# Nanobody design against a Pseudomonas transglutaminase-like protein

The target is a transglutaminase-like domain-containing protein from Pseudomonas.

Target sequence: MAHELHQLLSVYEAAPVECDGFVRLAHTALVNAGIQHRCLFGRVSSSDGATVSPVHLWIELEDGSLVDYRARMWLGEVTTVPHGIFNPADFPEWRYEGVQVDVPVASSALVAILTAPMPVFA

Starting nanobody, numbered sequentially along its chain: QVQLVESGGGVVQTGDSLMLSCTVSGHTSSVKVVGWFRQTPRKQREFVAAIIVDLGITIYGNSVKGRFTVSRDNAKNMVYLRMNSLKPEDTAVYFCAVDRKLRPSVQEPSSYDYWGQGTQVTVSS

Predicted complex (target, then binder):
Amino acid sequence: MAHELHQLLSVYEAAPVECDGFVRLAHTALVNAGIQHRCLFGRVSSSDGATVSPVHLWIELEDGSLVDYRARMWLGEVTTVPHGIFNPADFPEWRYEGVQVDVPVASSALVAILTAPMPVFA
Amino acid sequence: QVQLVESGGGVVQTGDSLMLSCTVSGHTSSVKVVGWFRQTPRKQREFVAAIIVDLGITIYGNSVKGRFTVSRDNAKNMVYLRMNSLKPEDTAVYFCAVDRKLRPSVQEPSSYDYWGQGTQVTVSS
Repeated sequence: MAHELHQLLSVYEAAPVECDGFVRLAHTALVNAGIQHRCLFGRVSSSDGATVSPVHLWIELEDGSLVDYRARMWLGEVTTVPHGIFNPADFPEWRYEGVQVDVPVASSALVAILTAPMPVFA
Repeated sequence: QVQLVESGGGVVQTGDSLMLSCTVSGHTSSVKVVGWFRQTPRKQREFVAAIIVDLGITIYGNSVKGRFTVSRDNAKNMVYLRMNSLKPEDTAVYFCAVDRKLRPSVQEPSSYDYWGQGTQVTVSS
């Protein structure tokens, strides 16, 4: 269940997109798989209020788990920052506050564009 | 220097549909969010719906979710509010508004820089 969701969504981890592109890809995959979820728009902040993300998008699953593969780009590449599919109760240092939004489903052509590799230069 | 003109208001019956339009002119490339609000006498403006224009992401107030749809025609600089299954409690002056900065507080009137004059919607029982 959680392992199967990780397999479904982790394929987009390396996609050259920020949180909005990731949520659009993940939302499309979850819709196609018939998996209930909500897309959220808001901010992530530390519990002491010292750190606040810019505007951010993530997904909430039916069981209350969150999907966020992009928090670390704003909040730091450290294990205390949530990443992937997780129970928010396991990360009490971080508060996810947002409103439900409707995200358009991506066409297969748009998915190909959003997942295309970035060029490598010598 | 963004100008907004609402149109499409009128008198309808309970259960009817109505579509409002917001024509956005001036420096339209600076527009990040277009919101719809409504106001009755003696009350503060209530959030109805918004669209984050570059992302196509939409947000709805709880009282209108499932009945109202916001959409945009980029070519015409038009934003629409389609209102289905109208109720007497939807009676209000409807305003469109523009935010030139992308803020998570899209439901707050104070986030919006420019406002239209408003259009009256009246829903009879």

Every structure and binding outcome here is predicted by a model rather than measured.

Round 1. We begin in the binder's CDR2 loop with L55S, replacing a leucine that rests against target D20. The variant is predicted to bind better, and we keep it. The serine only grazes target R24 and P104, while binder V106 picks up target F41 and binder I57 lets go of target L57. A greasy leucine is a poor neighbor for a charged aspartate, so a small polar residue probably suits this spot better.

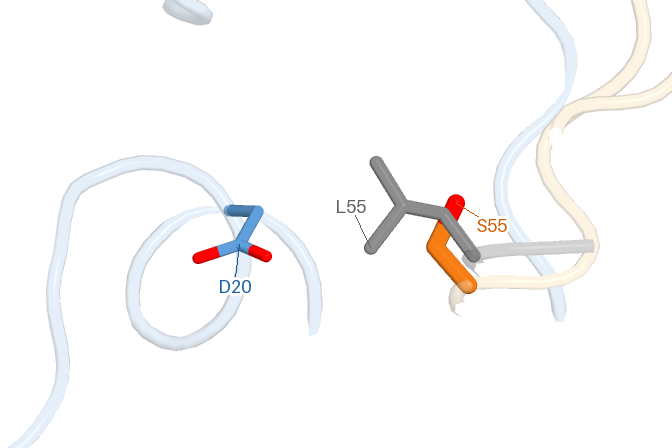
L55S beside target D20, with the old side chain in gray, the new one in orange and the target in blue. These views use one predicted model apiece and draw its polar contacts as dashes; the text counts only contacts that most of the models share.

Round 2. Next come T58L in CDR2 and Q107K in CDR3. Binder T58 forms a backbone-to-backbone hydrogen bond with target D102, and Q107 brushes target V99. Computed binding goes down sharply, so we drop both swaps. The model can no longer place the nanobody with confidence. Leucine could in principle make the same backbone bond, so the contacts don't explain the loss, and either swap may be responsible.

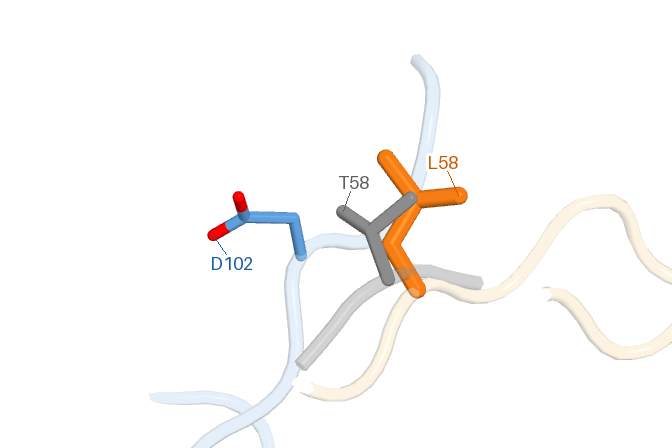
T58L in the binder, with target D102.

Round 3. Within CDR3, we try L102P and P104T. Binder L102 lies against target F41 and V55, and binder P104 against target G42 and V55. This pair is much less likely to bind, by the model, and is set aside. There is no reliable complex to inspect. Proline at 102 may remove hydrophobic contact and distort the loop, though losing the proline at 104 could also contribute.

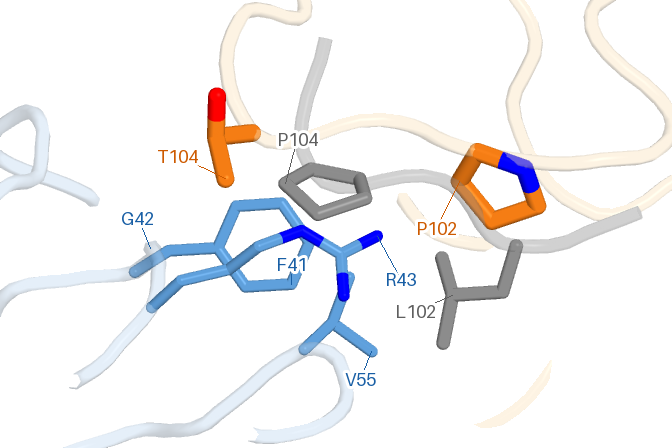
L102P and P104T, with target F41, G42, R43 and V55.

Round 4. Now we combine G56D in CDR2 with V106L in CDR3. The glycine makes glancing contact with target D102 and P104, and the valine sits against target F41. The pair is predicted to improve binding and joins the best design so far. D56 stays peripheral and L106 still meets F41, while binder I57 regains target L57 and binder I59 reaches target V99. The longer leucine may cover the aromatic ring more fully, but we cannot credit either swap alone.

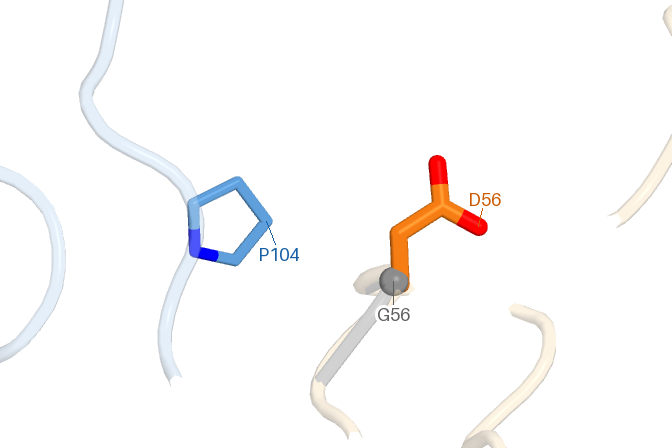
G56D in the binder, with target P104.

Round 5. Our next swaps are T58H and P104I. Binder T58 has its backbone bond to target D102, and binder P104 nestles against target G42, R43 and V55. The predicted effect is strongly negative, and neither swap stays. The nanobody's position becomes uncertain. Perhaps the rigid proline shapes CDR3 to fit the target, or perhaps position 58, also changed in round 2, depends on threonine.

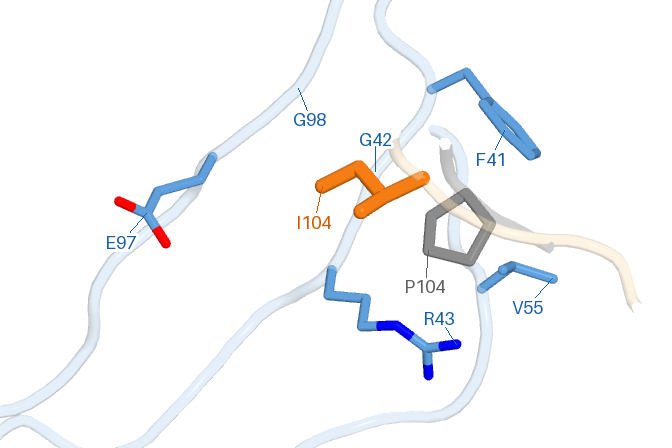
P104I, with target F41, G42, R43, V55, E97 and G98.

Round 6. Consider I57F together with P104T. Binder I57 touches a hydrophobic patch of target L57, V101 and V103, while the proline touches target G42, R43 and V55. This variant is predicted to bind worse, and we leave it behind. F57 keeps the patch and spreads to target D20, V23, R24 and P104, and T104 keeps the proline's partners and adds F41. Binder Y60 now meets target D102, but binder I59 loses target V99. So a wider footprint need not help: the bulky ring may shift CDR2, or threonine may loosen CDR3. That a complex is still modelled with P104T hints that L102P is the more disruptive swap in round 3.

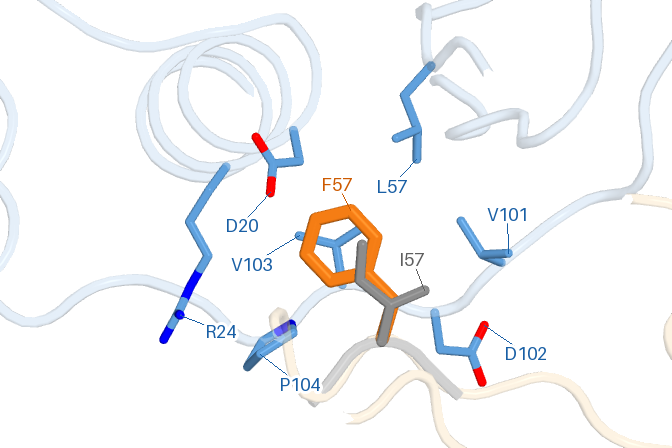
I57F, with target D20, R24, L57 and V101 through P104.

Round 7. Here we make a single swap, L106R, at the CDR3 leucine that leans on target F41. It is predicted to impair binding severely, so leucine stays. The model finds no dependable arrangement for the complex, and this time we know which swap is responsible. Arginine can stack on aromatic rings, but this site seems to need a nonpolar side chain, probably because partly burying a charge is costly.

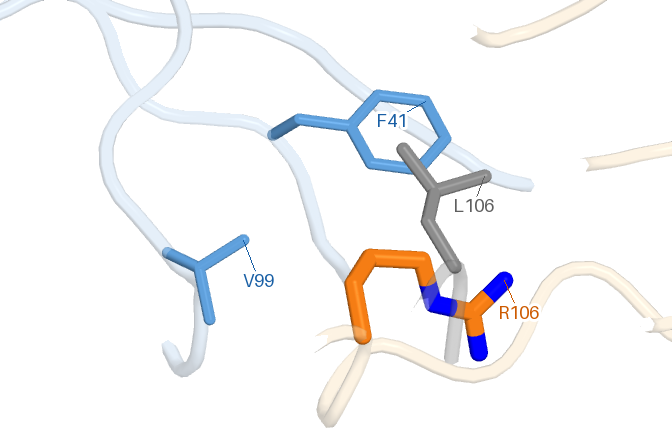
L106R, with target F41 and V99.

Round 8. We turn to I57N and L102R. The isoleucine covers target L57, V101 and V103, and the leucine covers target F41 and V55. By the model, the result is far less likely to bind, and we discard it. No trustworthy contacts can be read. Both swaps put polar groups where hydrophobic surfaces would meet, a plausible cause, though we cannot divide the loss between them.

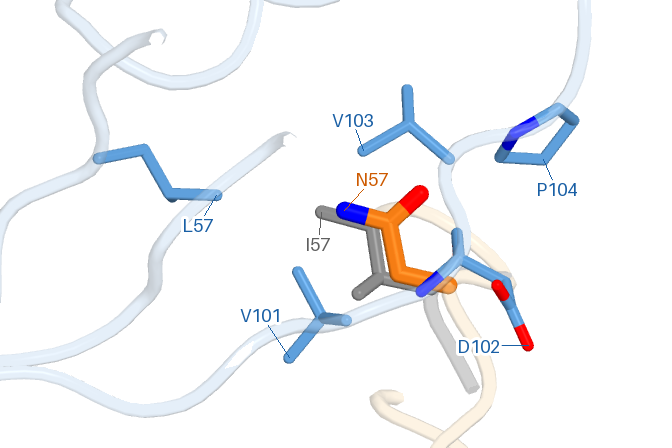
I57N laid onto the earlier design's pose, with target L57 and V101 through P104.

Round 9. Take S105G and P109E, at two CDR3 positions with no consistent contact with the target. Computed binding goes up, and this becomes the best design so far. Neither new residue makes a lasting contact either, so the interface offers no direct explanation. Glycine permits backbone angles that serine disfavors, and removing a proline relaxes a constraint, so either might help the neighboring binder residues settle onto the target.

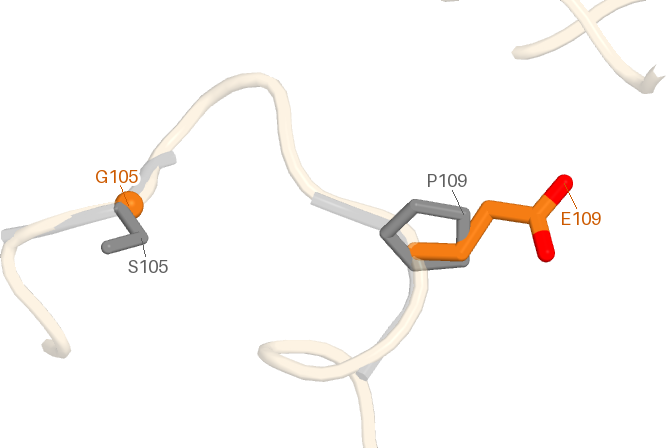
S105G and P109E in the binder, with no target residue near enough to draw.

Round 10. This round pairs S55A with L106D. Binder S55 lightly touches target R24 and P104, and L106 rests on target F41. The variant is predicted to bind far worse, so neither swap is carried forward. We get no credible binding geometry. Given round 7, the likelier cause is the charge introduced beside F41, although the alanine is not tested alone.

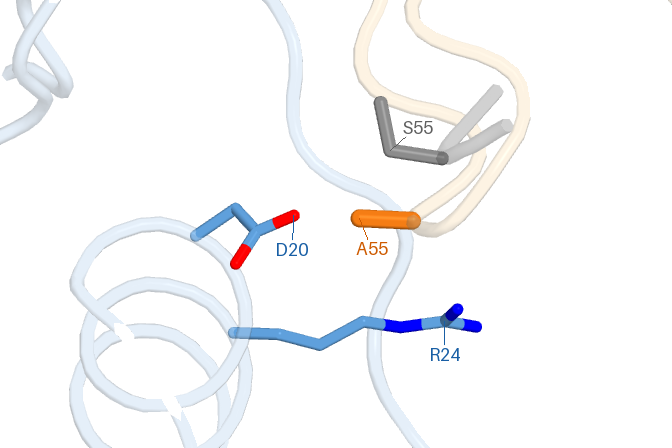
S55A, with target D20 and R24.

Round 11. Now comes R103Y, at a CDR3 arginine that skims target F41 and V55. Computed binding is essentially unchanged, and we keep the arginine. The tyrosine only brushes F41. Although it lies between two residues that press on the target, position 103 seems to contribute little with either side chain.

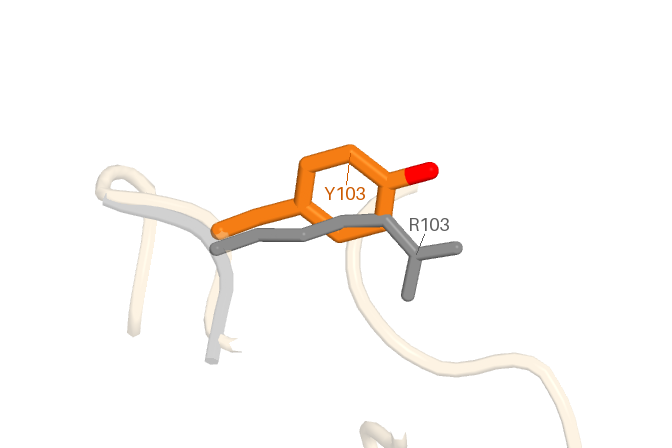
R103Y in the binder, with no target residue close enough to show.

Round 12. We try I57V along with L106D. Binder I57 sits on target L57, V101 and V103, and L106 on target F41. The predicted effect is large and negative, leaving the best design so far unchanged. The model cannot settle on a complex. Aspartate at 106 is shared with round 10 and is again the main suspect, so we learn little about shortening residue 57 to valine.

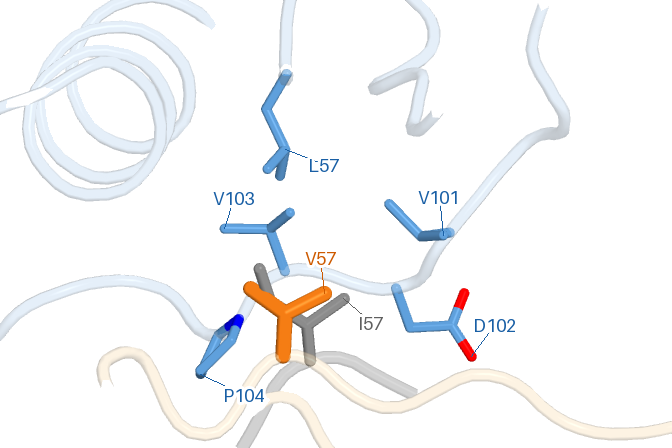
I57V, with target L57 and V101 through P104.

Round 13. The swaps here are K101L and E109P, which restores the starting proline. Neither CDR3 residue is in regular contact with the target. The variant is predicted to bind about as well as the best design so far, which we retain. The new residues also lack stable contacts. This suggests that S105G accounts for the gain in round 9, unless K101L is offsetting a cost of the restored proline.

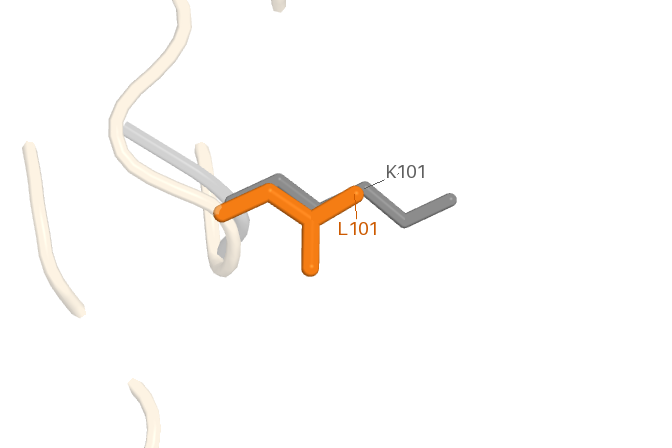
K101L in the binder, with no target residue within drawing range.

Round 14. Next we put T58E with P104W. The threonine's backbone bonds to target D102, and binder P104 now lies against target R43 and V55. Computed binding goes down steeply, and we drop the pair. With no firm placement for the nanobody, we can only infer why. Tryptophan may be too large for the proline's niche, and glutamate may be repelled by the acidic D102.

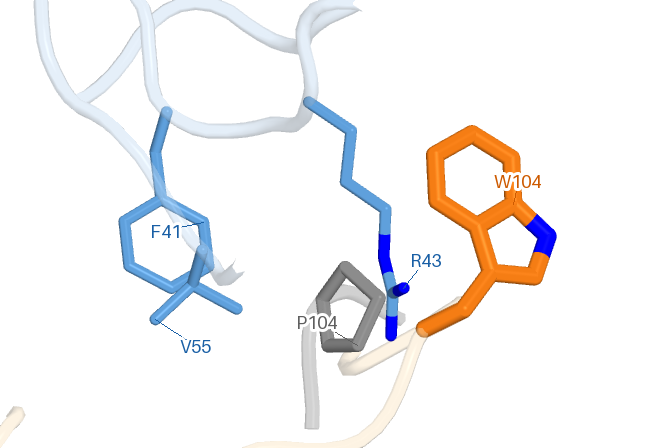
P104W laid onto the earlier design's pose, with target F41, R43 and V55.

Round 15. At the same positions we try T58V and P104M, again replacing the threonine bonded to target D102 and the proline against target R43 and V55. These swaps are predicted to impair binding greatly and are not kept. The binding geometry is again unresolved. Valine closely matches threonine's shape and methionine is flexible, so bulk alone seems an unlikely explanation. The proline's ring, the threonine's hydroxyl or both may matter, but neither position is ever changed alone.

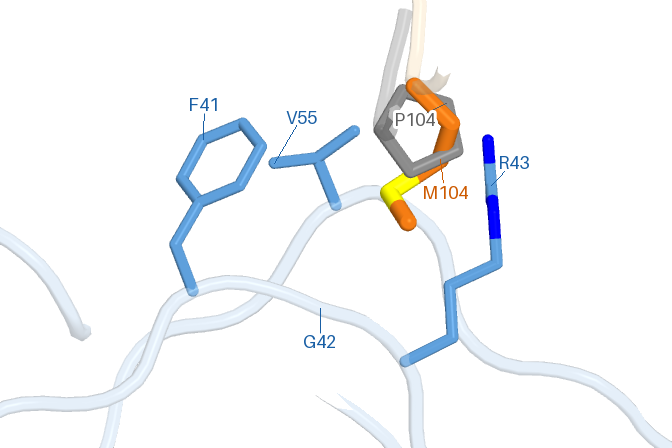
P104M, with target F41, G42, R43 and V55.

The best design overall comes from round 9. It carries L55S, G56D, S105G, V106L and P109E, is predicted to bind far better than the starting nanobody, and has a confidently modelled interface.

Final sequence: QVQLVESGGGVVQTGDSLMLSCTVSGHTSSVKVVGWFRQTPRKQREFVAAIIVDSDITIYGNSVKGRFTVSRDNAKNMVYLRMNSLKPEDTAVYFCAVDRKLRPGLQEESSYDYWGQGTQVTVSS

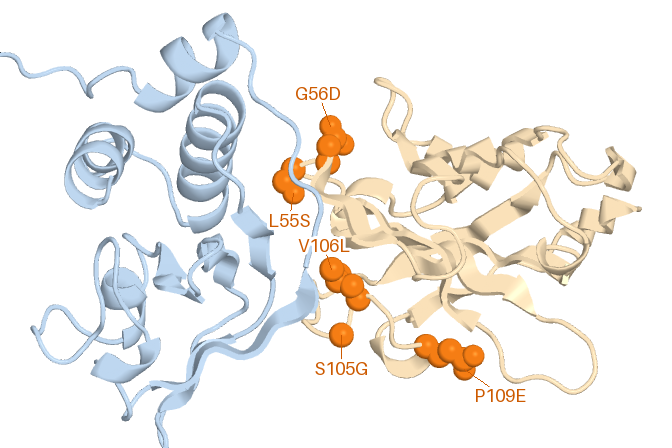
The final complex, with the target in pale blue, the binder in pale orange and side chains that differ from the start as orange spheres.

So what does this target want? The predictions favor medium-sized hydrophobic side chains over its nonpolar surface. Binder I52, L102 and L106 gather around target F41, with L102 also reaching target V55 and binder P104 fitting against target R43 and V55. From CDR2, I57 covers target L57, V101 and V103, I59 covers target V99 and V101, and T58 bonds through its backbone to target D102.

Around that core, the predictions favor a small polar serine over leucine at binder position 55, and probably glycine at 105, while positions 101, 103 and 109 appear tolerant of the swaps tried. They argue most clearly against a charge at binder position 106. On the weaker evidence of paired swaps, they also favor keeping binder T58 and P104, and avoiding a polar or bulky aromatic residue at 57 and proline or arginine at 102.